# Side-chain swaps in a nanobody against ribosome-binding factor A

The starting design was a 125-residue nanobody, set mainly by its CDR3 against helices and a loop of ribosome-binding factor A from the Parcubacteria group.

Target sequence: MNDSRRQNKVAEAIAHQAGEFLVRYVRGGGALITVTHADIAPDLKQVTIFVSVLPKTLEEKTLKALKRLRTDFHDYLKAKTVLRNVPTVDFAIDLGEHNRQRIDELTRKDITRGDSYTRKP

Starting design: DVQLVESGGGLVQPGGSLRLSCAASGRTLSRYTVGWFRQAPGKAREFVVAIRGDGSTADAVSLEGRFTISRDNAKNTVYLQINSLRPEDTAVYYCASTGGREAVIVVLPRGFDYWGQGTLVTVSS

Binder I105 and V107 made backbone hydrogen bonds with target R27 and Y25, while binder V104, V106 and L108 covered hydrophobic side chains. Binder R110 and D113 formed salt bridges with target D72 and R68, and CDR2 met the target loop at R27 and G29. Numbering is sequential along each chain, not by an antibody scheme.

All structures and binding changes were computed, not measured. Each round began from the best design so far, called the parent.

## Round 1: A103->Y and G111->W

In CDR3, A103 rested on target L58 and G111 grazed target R68. These swaps sharply lowered predicted affinity. No reliable pose emerged; either aromatic ring may have been too bulky.

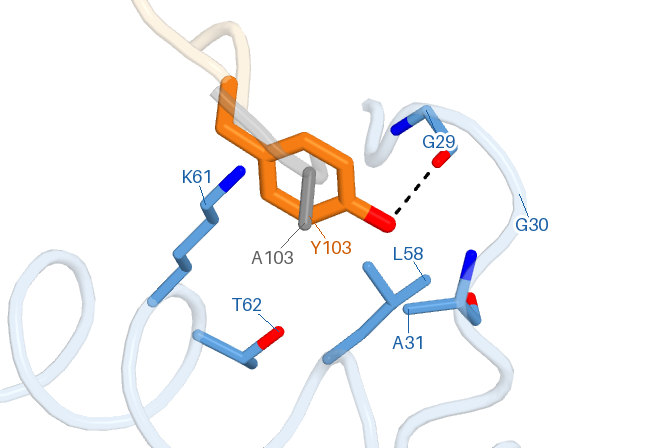
A103->Y near target L58, K61 and T62, with the old side chain gray, the new one orange and target residues blue. The close-ups each come from a single predicted structure, whose polar contacts are dashed; the discussion ignores those that don't recur across predictions.

## Round 2: R110->W

Binder R110 paired with target D72, lay against T71 and made a backbone hydrogen bond to R68. With tryptophan introduced, predicted affinity fell steeply. The binder could not be placed with confidence, perhaps because the large ring suited this polar spot poorly.

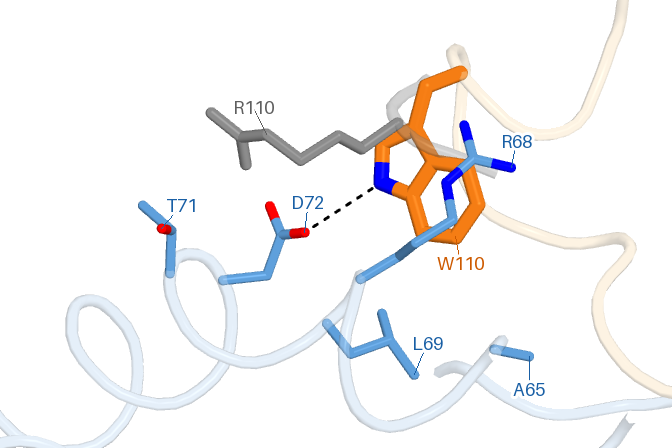
R110->W beside target R68, T71 and D72.

## Round 3: L108->F and D113->S

Binder L108 sat against target F21, Y25 and D72, and binder D113 paired with target R68. Modelled affinity ended far below the parent's. The pose was uncertain; crowding by phenylalanine was plausible, but the swaps were not separated.

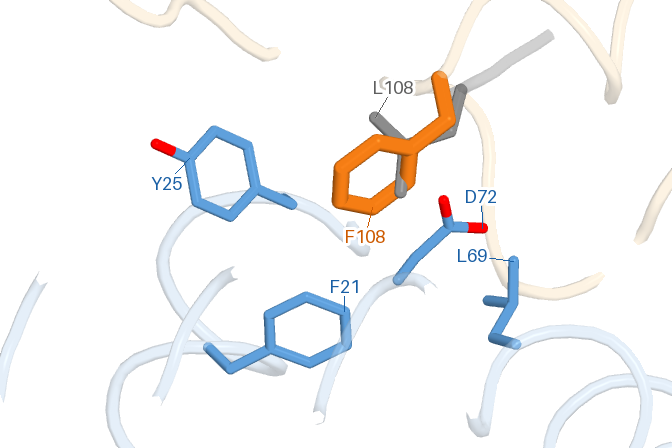
L108->F among target F21, Y25, L69 and D72.

## Round 4: R52->K and R101->E

R52 in CDR2 leaned on target G29, and R101 in CDR3 brushed target K61. After these swaps, the binder showed a predicted gain in affinity, and both were carried forward. The contacts stayed the same. Replacing a positive charge with a negative one near target K61 may have helped, although no salt bridge formed.

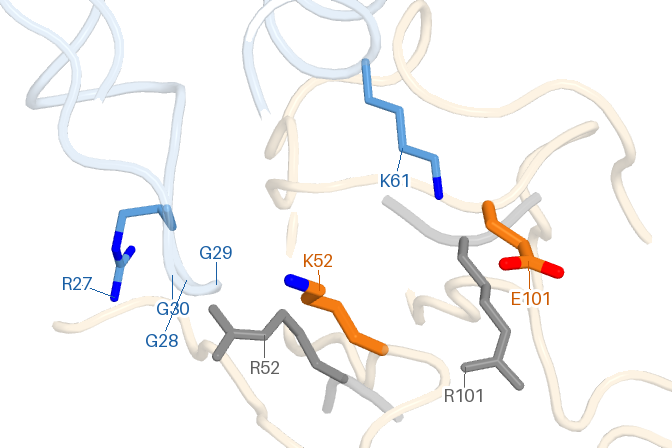
R52->K and R101->E with target R27 to G30 and K61.

## Round 5: R31->T

R31 in CDR1 had no lasting contact with the target. The swap left predicted affinity about unchanged and was not kept. Threonine made no stable contact either, consistent with a position outside the interface.

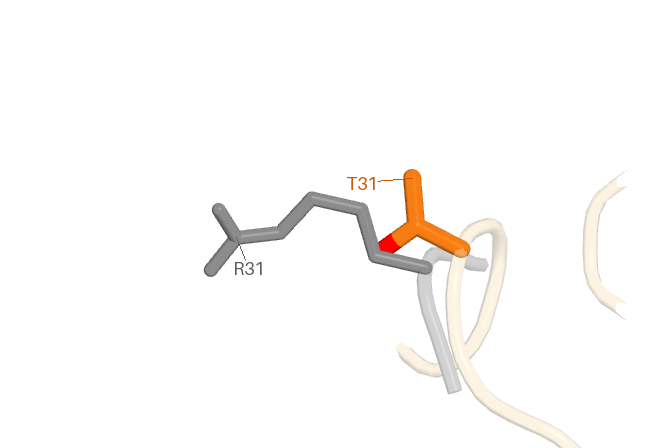
R31->T, with no target residue near enough to draw.

## Round 6: D59->L and G111->Q

Binder D59 and G111 made backbone hydrogen bonds to target R27 and R68, respectively. With both replaced, computed affinity fell, and the parent stayed. Q111 bonded to the target R68 backbone and touched R68 and L69, and binder R110 gained a salt bridge to target D75. L59, however, only skimmed target R27, and that lost bond may have outweighed the additions.

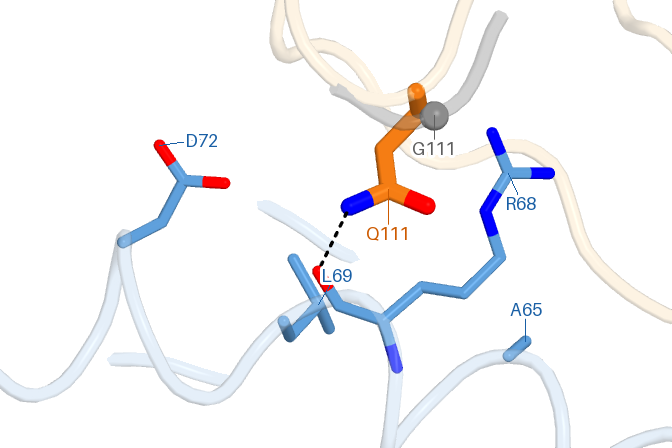
G111->Q near target A65, R68, L69 and D72.

## Round 7: V107->S and R110->Y

Binder V107 lay against target Y25 and R27, its backbone bonded to that of Y25, while binder R110 engaged target T71 and D72. Predicted affinity was greatly diminished against the parent. With no dependable pose, lost hydrophobic contact at 107 and another ring at 110 both remained possible causes.

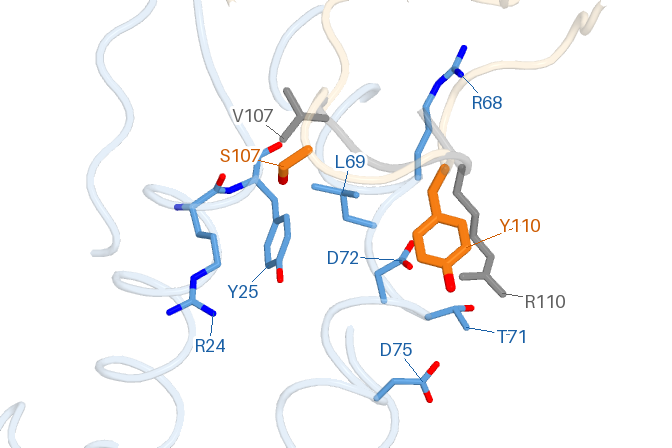
R110->Y and V107->S laid onto the earlier design's pose, near target Y25, T71 and D72.

## Round 8: V106->L

Binder V106, midway along CDR3, touched target L69. After this swap, modelled affinity exceeded the parent's, and leucine was kept. L106 reached target V26, A65 and R68 as well as L69, and binder I105 settled against target R27. The longer side chain probably filled a hydrophobic hollow between the target's loop and helix.

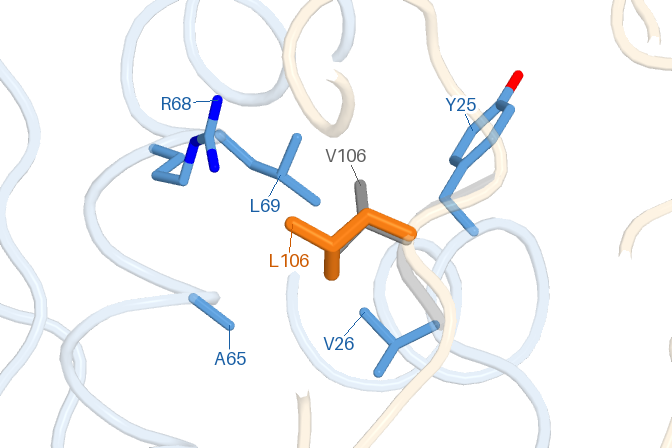
V106->L among target V26, A65, R68 and L69.

## Round 9: E101->D and D113->G

Binder E101 just reached target K61, and binder D113 paired with target R68. Together the swaps lowered predicted affinity and were dropped. D101 formed a salt bridge with target K61, but target R68 lost its bridge, its packing with binder L106 and its backbone bond with binder R110. Flexible glycine may have loosened this end of CDR3.

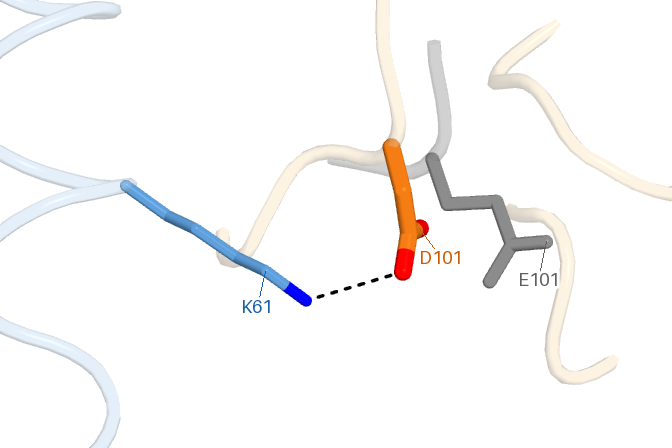
E101->D beside target K61.

## Round 10: D59->Q and V104->D

Binder D59 made a backbone hydrogen bond to target R27, and binder V104 covered target V26. With these swaps in place, computed affinity plunged. No trustworthy pose remained. Burying a charge against valine would be costly, though Q59 may also have contributed.

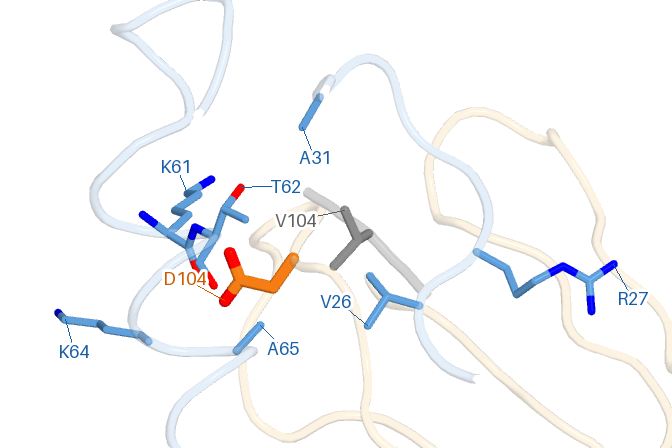
V104->D laid onto the earlier design's pose, near target V26, R27 and A31.

## Round 11: F112->Y and D113->S

Binder F112 lightly touched target R68, the salt-bridge partner of D113. Predicted affinity stayed near the parent's, and neither swap was kept. Neither new residue held a contact, and target R68 again lost its links to binder L106 and R110. The bridge thus appeared dispensable here, so those lost contacts alone could not explain round 9.

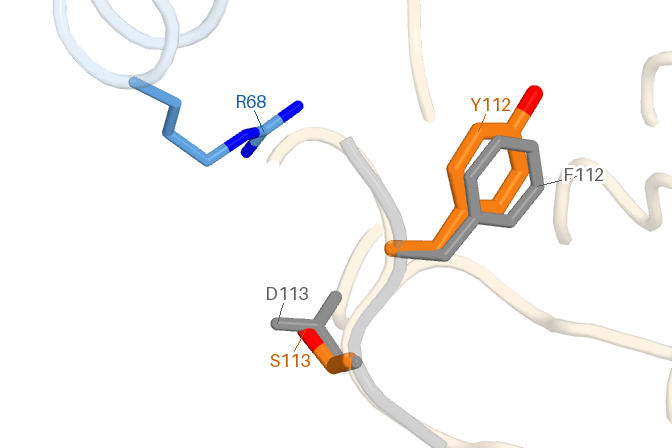
D113->S and F112->Y near target R68.

## Round 12: R110->T

Binder R110 still engaged target R68, T71 and D72. After the swap to threonine, the binder showed a large predicted loss in affinity. Its pose was unresolved, suggesting that this parent relied on arginine's reach or charge.

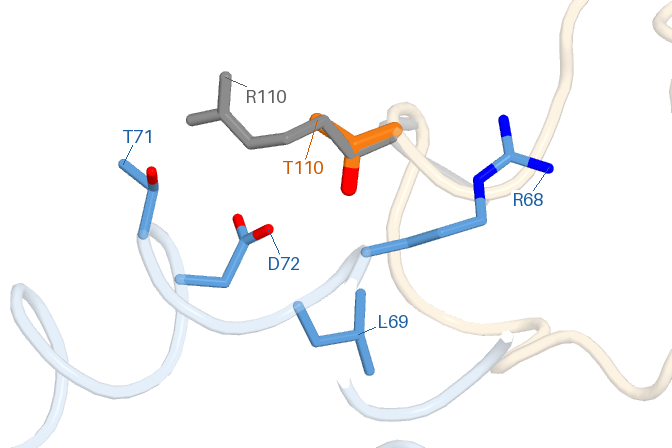
R110->T laid onto the earlier design's pose, near target R68, T71 and D72.

## Round 13: S56->V and V107->L

S56 in CDR2 had no stable contact, while binder V107 lay on target Y25 and R27. The pair raised predicted affinity and entered the parent. L107 kept valine's contacts and backbone bond, V56 grazed target G29, and binder D59 lost its bond to target R27. Leucine may have covered the same surface better, but the contacts did not show which swap helped.

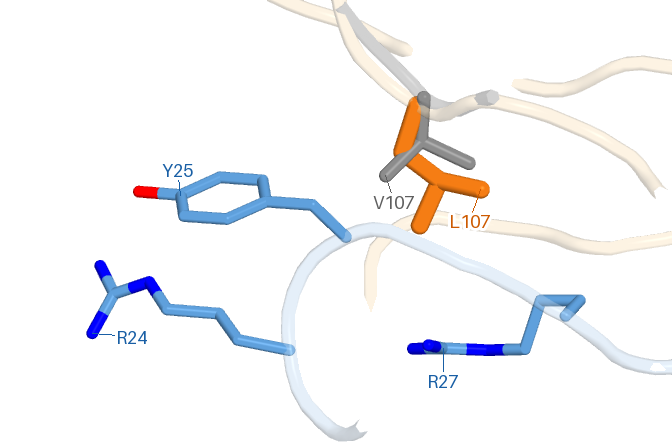
V107->L near target R24, Y25 and R27, with the old binder laid onto the new pose.

## Round 14: A103->S and R110->T

Binder A103 touched target L58, and binder R110 met target R68, T71 and D72. With both swaps introduced, modelled affinity held roughly steady, and the parent stayed. S103 contacted target L58 and K61 and hydrogen-bonded to T62. T110 kept the backbone bond to target R68 and hydrogen-bonded to D72. Either serine or the swaps from round 13 may have made threonine tolerable this time.

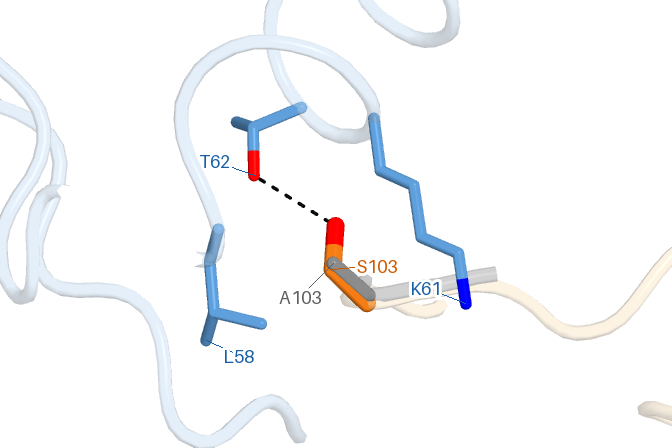
A103->S beside target L58, K61 and T62.

## Round 15: I105->T and G111->N

Binder I105 paired backbones with target R27, and binder G111 brushed target R68. Computed affinity dropped far below the parent's. No convincing pose was found. A more polar residue at 105, or any side chain at 111, could have disturbed the loop's fit.

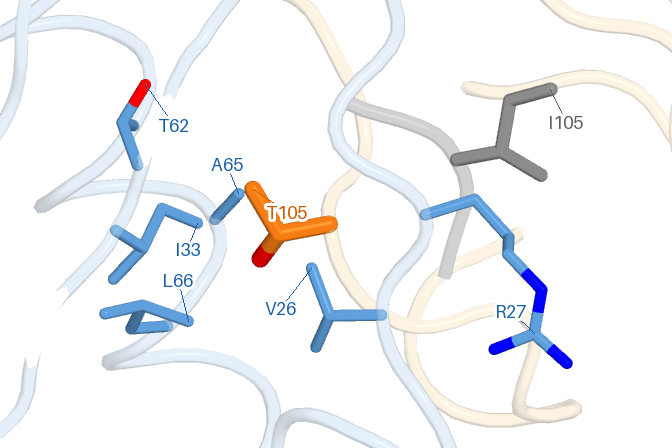
I105->T laid onto the earlier design's pose, near target V26, R27 and I33.

## Round 16: L106->F and D113->N

Binder L106 sat among target V26, A65, R68 and L69, and binder D113 paired with R68. After these swaps, the binder showed a predicted loss in affinity, and both were dropped. F106 lost target R68 and N113 scarcely reached it, although binder A103 and V104 gained contacts with target G30 and A31. The ring may have shifted CDR3, but its effect was not isolated.

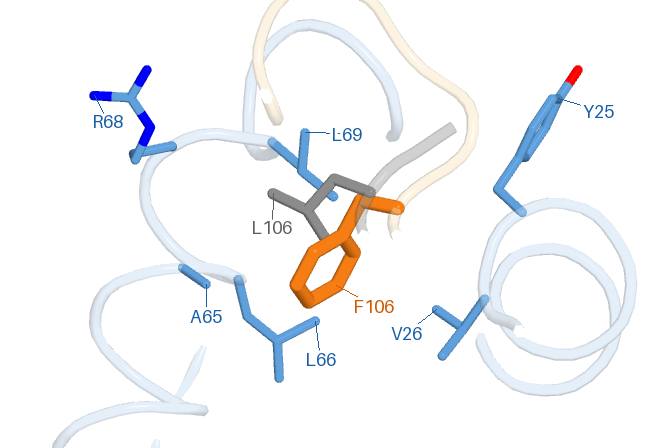
L106->F among target V26, A65, R68 and L69.

## Round 17: K52->R

Binder K52 made only glancing contact with target G29. Restoring arginine left predicted affinity about the same, so lysine stayed. R52 skimmed target G28, G29 and G30. This hinted that R101->E mattered more in round 4, though the parent had since changed.

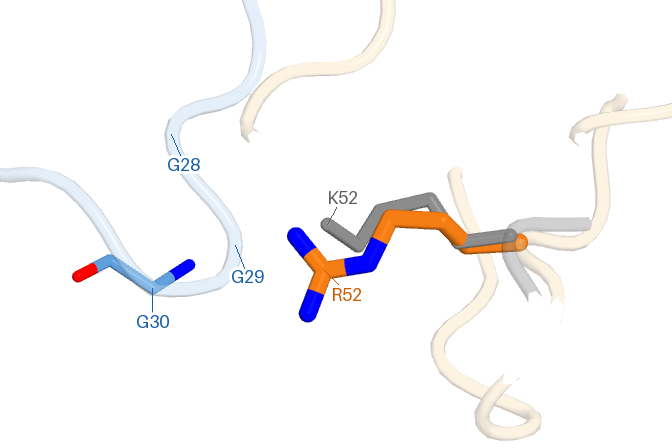
K52->R beside target G28, G29 and G30.

## The resulting design

The best design came from round 13 and carried R52->K, S56->V, R101->E, V106->L and V107->L. Its predicted binding was far better than the start's. Its confidently modelled interface also included a salt bridge from binder E102 to target R68.

Final sequence: DVQLVESGGGLVQPGGSLRLSCAASGRTLSRYTVGWFRQAPGKAREFVVAIKGDGVTADAVSLEGRFTISRDNAKNTVYLQINSLRPEDTAVYYCASTGGEEAVILLLPRGFDYWGQGTLVTVSS

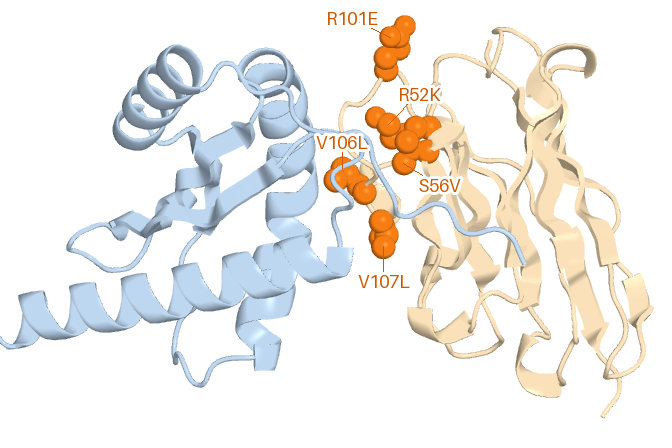
The final complex, with the target pale blue, the binder pale orange and side chains that differ from the start as orange spheres.

## What this target wants

The predictions favor a hydrophobic CDR3 stretch from 104 to 108, with the backbones of 105 and 107 bonded to target R27 and Y25. Leucine at 106, facing target V26, A65 and L69, was the only gain traced to a single swap. Valine at 104, isoleucine at 105 and leucines at 107 and 108 completed the best arrangement.

At the edges, they favor arginine at binder 110 against target D72, with threonine tolerated in only one setting, and probably an acidic residue at 101 near target K61. Binder positions 31 and 52 were more forgiving, and the D113 salt bridge was not always needed.

The predictions argue against aromatic rings at binder 110. Less firmly, because those swaps came in pairs, they also disfavor rings at 103, 106 and 108, polar residues at 104, 105 and 107, and replacing D59 or G111.